The starting design is a 63-residue minibinder that rests its second and third helices against a site made mostly of loops on a bacterial staphylolytic amidase.

Target: MGSNIQGENILNIKKIATYTVLSTLVLTGFTNIDTGVKNFTQHEAKAAAIDKYPRPIKTAQPNYHWKNNCTWYVHNKRNQTKRYLPSSFTHAKNWLSEAKKAGFKTGKTPLAGAILQTSKGGGGLGHVAFVEKVNANGSIKISEYNYNVSLGYGTRTLTKAQAATYNYIY

Starting design: MTEEEAVELFRKLKKNFSSEEFEKIVFKMKKALAKEYLKSKNPEEVEELMRILYRALMKVLSE

The two are predicted to dock like this:
């Protein structure tokens, strides 16, 4: 009675991955674009310091990062705060240069809403986190996935000196 | 695909391609699987494959 017309199985998925990796040929023709990020209007009690920086991407973009990876988390957080990122960003180590090319401003000063970025960690693929708060003493609170908890959520408080060692994408 | 098979796949790719080429291949695979995940009626199966490949990738990158 309940026939399933979806005939896809794990073998087809493995084939797609293998062909993409081995052949270096073009994408398999996926056409679905998912804008599954909630759109919301956010009111701030006061203008955030990050608001002076441009928003080169005007609408939410699909998140093609793997679930629970650091890049997946930050892409979603930026969608929630309407500082959208392109779907074309690659490994976290590359985000600084990719962001500059896409028209984002970057720097060494943390701001709430900015992306903390480094090319270190992640097995050499880098790491990204979201700056939740900048305290009066210059310390910052960040939120992230896949840092201290494998494929899991975490927060850290970084001293001003520690925060200064990272790159920031506005 | 088993994790052991995925490890062997990534070792071969890492050996046969420059670091830049290897990273591009990995990204293309990740993007293709992410698109499949988003359209799949059974996302848990795609998600499991993603976890296997992620663990394998991290193992190879730590070598």
């Amino acid at each position: 009675m309940g026939s399933n017309i979806q005939g896809e199985n794990i073998l087809n998925i493995k084939k797609i991955a293998t062909y993409t990796v081995l052949s270096t040929l073009v994408l398999t023709g996926f056409t679905n674009i998912d804008t599954g990020v909630k759109n919301f209007t956010q009111h701030e009690a006061k203008a955030a310091a990050i608001d002076k920086y441009p928003r080169p991407i005007k609408t939410a973009q699909p998140n093609y990062h793997w679930k629970n990876n650091c890049t997946w988390y930050v892409h979603n957080k930026r969608n929630q705060t309407k500082r959208y990122l392109p779907s074309s960003f690659t490994h976290a180590k590359n985000w600084l240069s990719e962001a500059k090319k896409a028209g984002f401003k970057t720097g060494k000063t943390p701001l709430a809403g900015a992306i903390l970025q480094t090319s270190k960690g992640g097995g050499g693929l880098g790491h990204v986190a979201f700056v939740e708060k900048v305290n009066a003493n210059g310390s910052i609170k960040i939120s992230e996935y896949n840092y201290n908890v494998s494929l899991g959520y975490g927060t850290r408080t970084l001293t001003k000196a520690q925060a200064a060692t990272y790159n920031y994408i506005y | 695909m088993t994790e052991e098979e995925a490890v062997e796949l990534f070792r071969k790719l890492k050996k046969n391609f420059s670091s830049e080429e290897f990273e591009k291949i990995v990204f293309k695979m990740k993007k293709a699987l992410a698109k499949e995940y988003l359209k799949s009626k059974n996302p848990e199966e795609v998600e499991e494959l993603m976890r296997i490949l992620y663990r394998a990738l991290m193992k190879v990158l730590s070598e």

Helix 2 lies across target H91, W66 and Y64, while helix 3 also covers W66 and reaches target N146 and L151. Salt bridges link binder E23 to target K93 and binder E47 to target K67. All structures and outcomes here are computed predictions, untested by experiment.

Each step swaps binder residues in the baseline, the best design so far. Swaps carry forward only where stated.

## Step 1: Position 54

Binder Y54, on helix 3, touches target W66 and L151 and hydrogen-bonds to N146. With Y to M at position 54, does the binder hold the target more tightly or less?

Less tightly, the prediction says. No reliable pose emerges, but methionine's lack of a hydroxyl may matter.

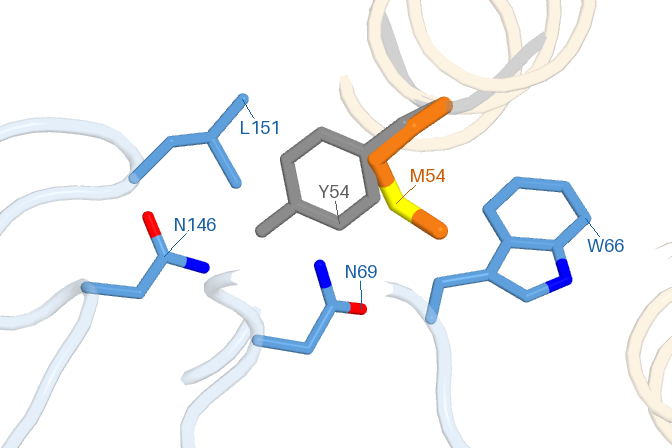
Y to M at position 54 on the earlier pose, with the old side chain gray, the new one orange, and target W66, N69, N146 and L151 blue. In every panel, a dashed line is a polar contact in that particular model; the text counts only contacts that most of the models share.

## Step 2: Position 54

What would you expect from Y to S at position 54, which takes the same ring off target W66 and L151?

Probably no change in predicted binding. The binder shifts, and S54 touches target L151 and hydrogen-bonds to N69. That bond may help offset the missing ring.

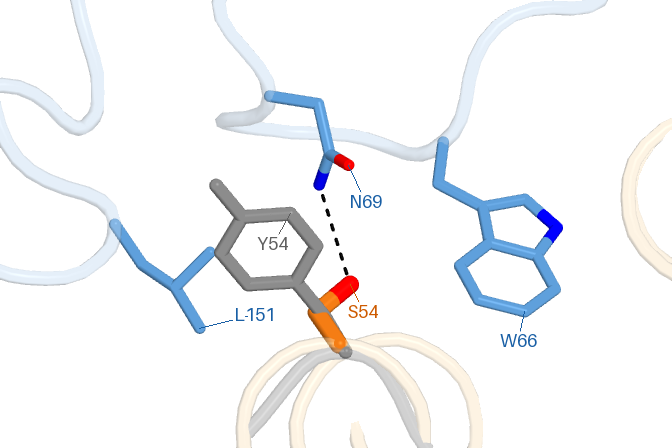
Y to S at position 54 on the new pose, with target W66, N69 and L151.

## Step 3: Position 38

Binder L38, on helix 2, leans on target Y64. Imagine L to R at position 38: how would affinity compare?

Predicted affinity is lower, with no dependable pose. A charged group may be a poor substitute in this nonpolar contact.

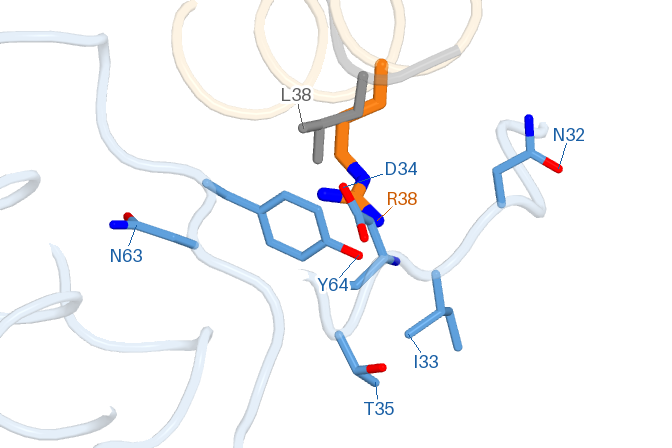
L to R at position 38 on the earlier pose, with target residues including N63 and Y64.

## Step 4: Position 31

Binder K31, on helix 2, also lies against target Y64. If you tried K to R at position 31, what would you anticipate?

A large predicted improvement, and R31 joins the baseline. In a shifted pose, it still touches target Y64 and adds hydrogen bonds to the backbone of S87 and F89. Arginine's broad head carries several donors, which probably suits this loop.

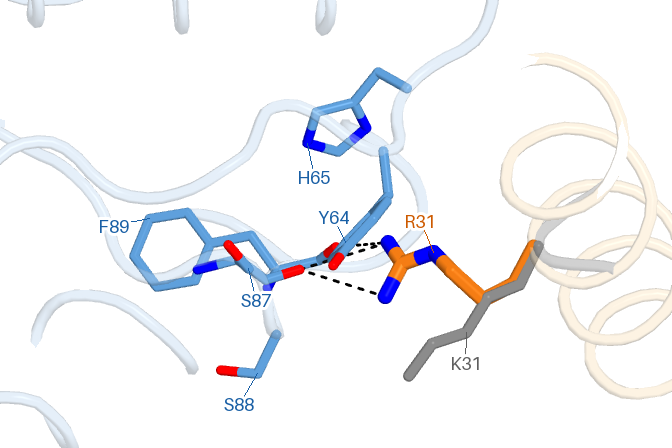
K to R at position 31 on the new pose, with target Y64, S87 and F89.

## Step 5: Position 27

Binder F27, on helix 2, covers target T90 and H91. Does F to D at position 27 keep, gain or lose binding?

It is expected to lose binding. The pose moves, though D27 has the same partners. A short, charged side chain probably covers them less well.

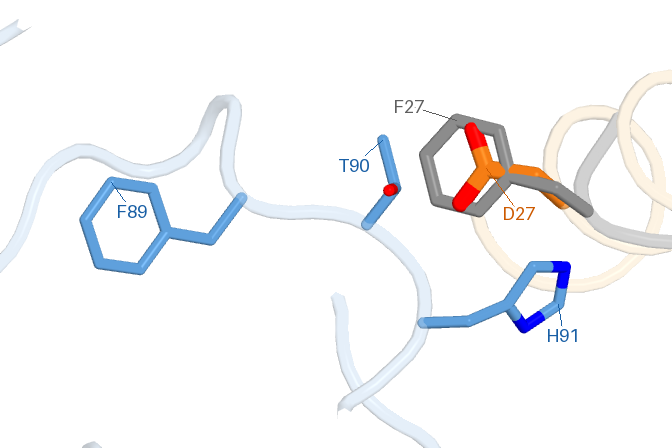
F to D at position 27, with target F89, T90 and H91.

## Step 6: Positions 34 and 50

Binder A34, on helix 2, touches target Y64, and binder M50, on helix 3, touches target W66. Is A to G at position 34 with M to Q at position 50 a good idea or a bad one?

A good one: predicted affinity rises sharply, and both swaps enter the baseline. The pose shifts, leaving G34 just grazing target Y64 and W66. Q50 stays against target W66 and hydrogen-bonds to the backbone of K67. The bond may help, as may the room glycine leaves, but neither swap is tested alone.

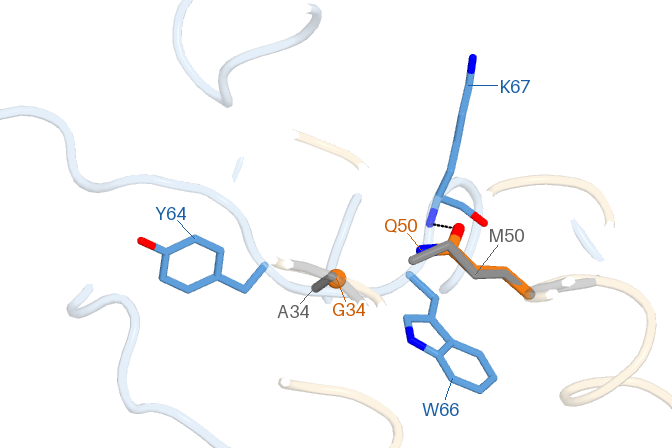
A to G at position 34 and M to Q at position 50 on the new pose, with target Y64, W66 and K67.

## Step 7: Position 33

Binder L33, on helix 2, sits against target W66. Does binding get stronger or weaker with L to Y at position 33?

Most likely neither, by prediction. Y33 keeps target W66 and reaches I16, but the binder shifts and trades contacts elsewhere, perhaps cancelling any benefit.

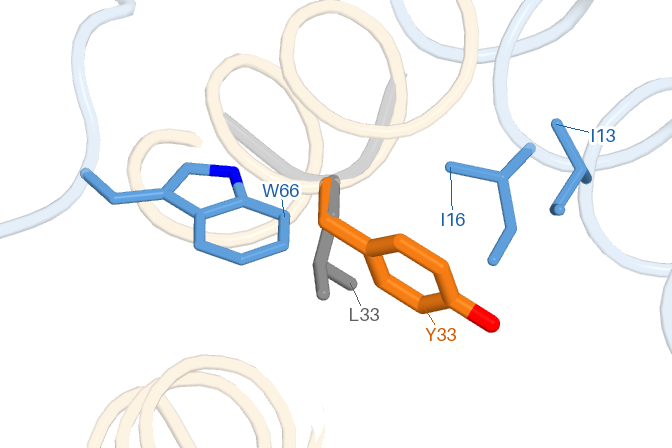
L to Y at position 33 on the new pose, with target I13, I16 and W66.

## Step 8: Positions 17 and 35

Binder F17, in a loop, brushes target I13, while binder K35, on helix 2, meets target Y64. What should F to E at position 17 with K to F at position 35 do to binding?

The pair is predicted to weaken it. E17 touches target I10 and F35 stays on target Y64, but binder Q50 loses its bond to the target backbone. That loss may be the cost, and either swap could cause it.

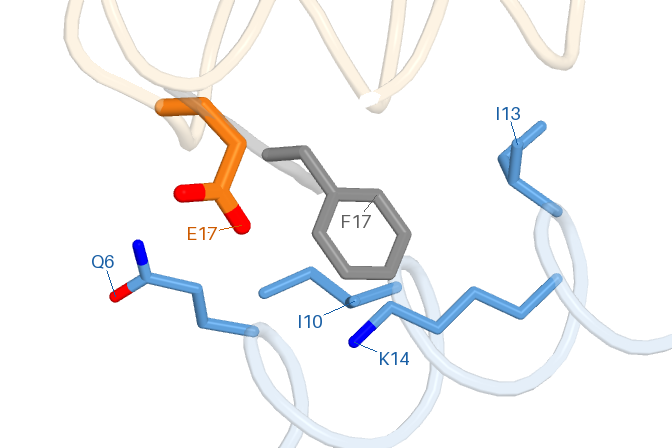
F to E at position 17, with target Q6, I10, I13 and K14.

## Step 9: Positions 37 and 47

Binder Y37, on helix 2, skims target K67, the salt-bridge partner of binder E47 on helix 3. Imagine Y to H at position 37 with E to K at position 47: how would affinity compare?

Modelled affinity is far lower. Both new residues touch target K67, but the salt bridge is gone. Facing lysine with lysine is the likely trouble, although histidine may contribute.

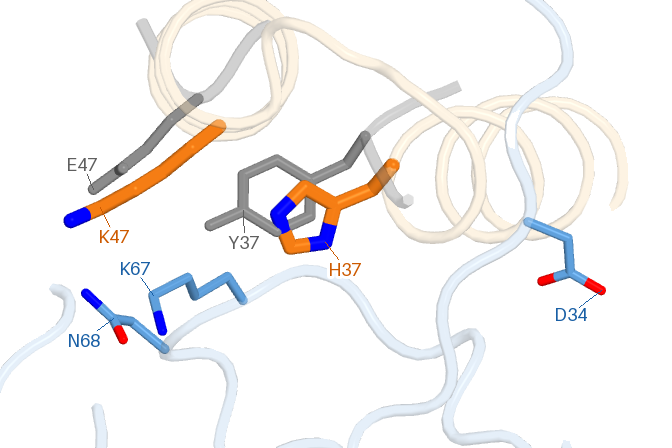
Y to H at position 37 and E to K at position 47, with target D34, K67 and N68.

## Step 10: Position 27

Binder F27 still rests on target T90 and H91. What would you anticipate from F to H at position 27?

Essentially no predicted change. H27 keeps both contacts. Set beside aspartate, this suggests that a flat, largely uncharged ring suffices.

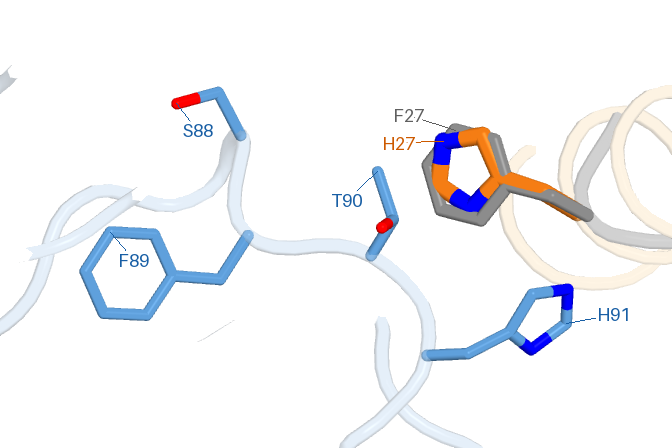
F to H at position 27, with target S88, F89, T90 and H91.

## Step 11: Position 54

Binder Y54 now touches target W66, N69, N146 and L151, hydrogen-bonding to N146. Will Y to L at position 54 keep, gain or lose binding?

A loss is predicted. L54 keeps these partners except N146, and as the pose shifts, binder K30 loses its bond to target N69. As with methionine, nonpolar bulk seems not to replace a hydroxyl.

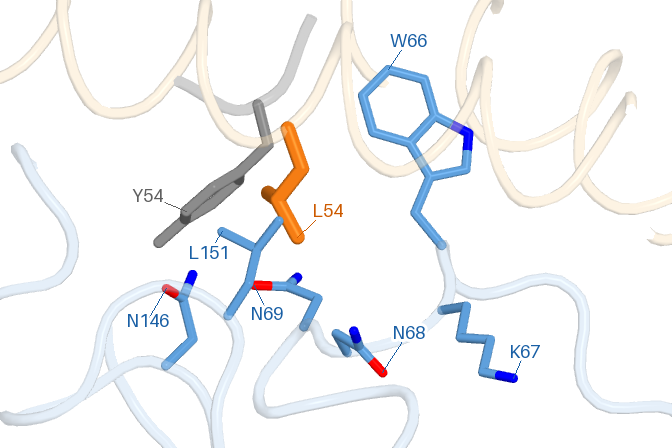
Y to L at position 54, with target W66, N69, N146 and L151.

## Step 12: Positions 34 and 37

Binder G34 hardly meets target Y64 and W66, and binder Y37 only skims target K67. Is G to L at position 34 with Y to N at position 37 a good idea or a bad one?

A bad one: predicted binding drops steeply, and no trustworthy pose remains. Leucine may crowd the target's rings, though the two effects cannot be separated.

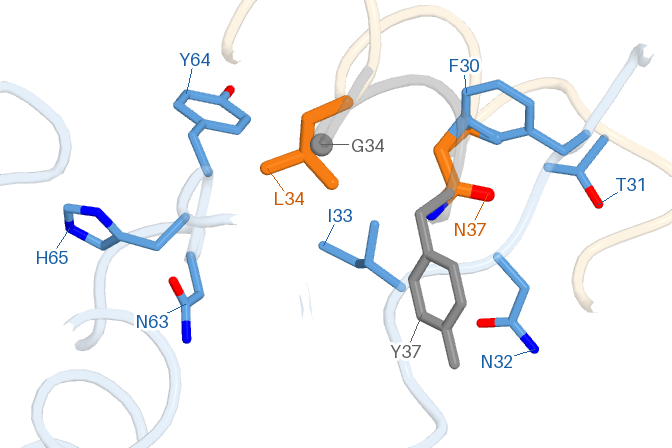
G to L at position 34 and Y to N at position 37, with target residues including N63, Y64 and H65.

## Step 13: Positions 30 and 54

Binder K30, on helix 2, lies on target W66 and hydrogen-bonds to W66 and N69, while binder Y54 bonds to target N146. Does binding improve or worsen with K to L at position 30 and Y to V at position 54 together?

It worsens greatly, by prediction. Both new residues touch target W66, and V54 retains target L151, but neither forms hydrogen bonds. Those losses probably matter, along with the contacts lost by binder V26 and L33.

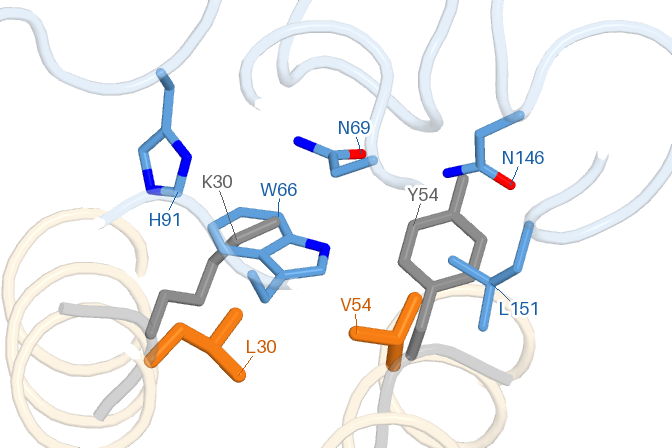
K to L at position 30 and Y to V at position 54, with target W66, N69, N146 and L151.

## Step 14: Positions 17 and 34

Binder F17 makes only glancing contact with target I13, as binder G34 does with target Y64 and W66. What would you expect from F to D at position 17 with G to K at position 34?

Much weaker predicted binding, with no convincing pose. Crowding at position 34 is again plausible, but aspartate may share the blame.

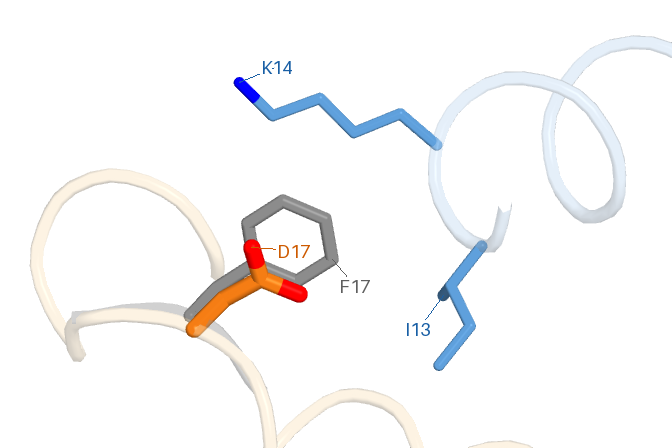
F to D at position 17 on the earlier pose, with target I13 and K14.

## Step 15: Position 26

Binder V26, on helix 2, presses against target H91. Imagine only V to T at position 26: how would affinity compare?

Computed affinity is far lower, even though T26 hydrogen-bonds to target H91 in a shifted pose. Nonpolar contact may suit this spot better, but the contacts do not explain so large a drop.

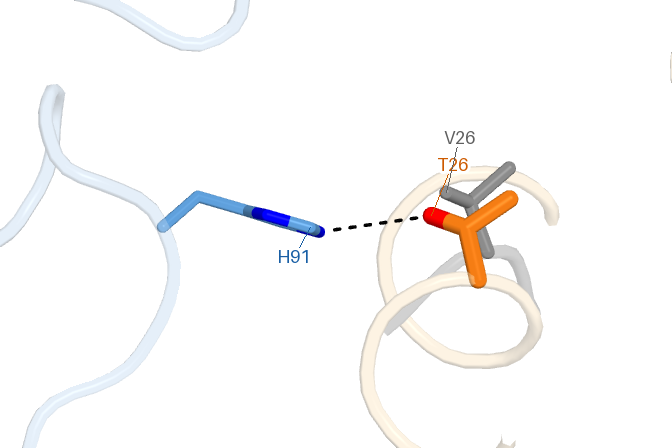
V to T at position 26, with target H91.

## Step 16: Positions 54 and 55

Binder Y54 sits among target W66, N69, N146 and L151, while its helix 3 neighbour R55 has no lasting target contact. If you tried Y to S at position 54 with R to K at position 55, what would you anticipate?

A predicted improvement, and both swaps are kept. S54 hydrogen-bonds to target N69, both new residues touch target L151, and binder K30 reaches target H91. Serine alone was neutral on the starting design, so the gain may depend on K55 or on the swaps kept since.

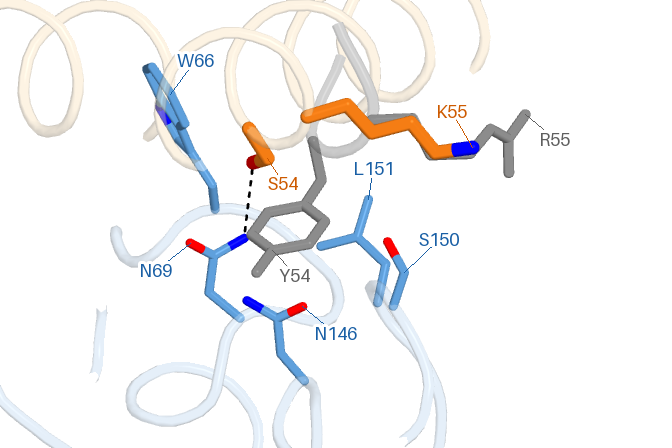
Y to S at position 54 and R to K at position 55, with target W66, N69 and L151.

## What this target wants

The best design carries R31, G34, Q50, S54 and K55. It is predicted to bind far better than the start, with a confidently modelled interface.

Final design: MTEEEAVELFRKLKKNFSSEEFEKIVFKMKRALGKEYLKSKNPEEVEELQRILSKALMKVLSE

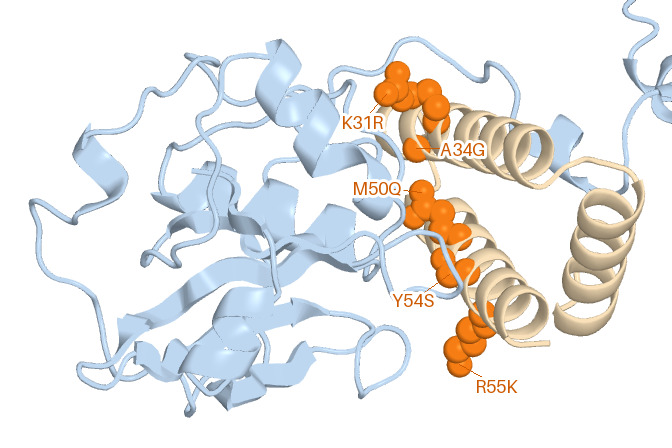
The final complex, with the target pale blue, the binder pale orange, and side chains that differ from the start as orange spheres.

The predictions favor a binder that covers target Y64, W66 and H91 and surrounds them with hydrogen bonds. On helix 2, they favor nonpolar V26 and L38, a ring at 27, K30 bonding to target N69, and arginine at 31 reaching the target's loop backbone. On helix 3, they favor acidic E47 opposite target K67 and a hydroxyl at 54. G34 with Q50, and S54 with K55, are favored as pairs.

They disfavor threonine at 26, aspartate at 27, arginine at 38 and nonpolar replacements at 54. On evidence from paired swaps only, they also argue against bulk at 34, leucine at 30 and a positive charge at 47.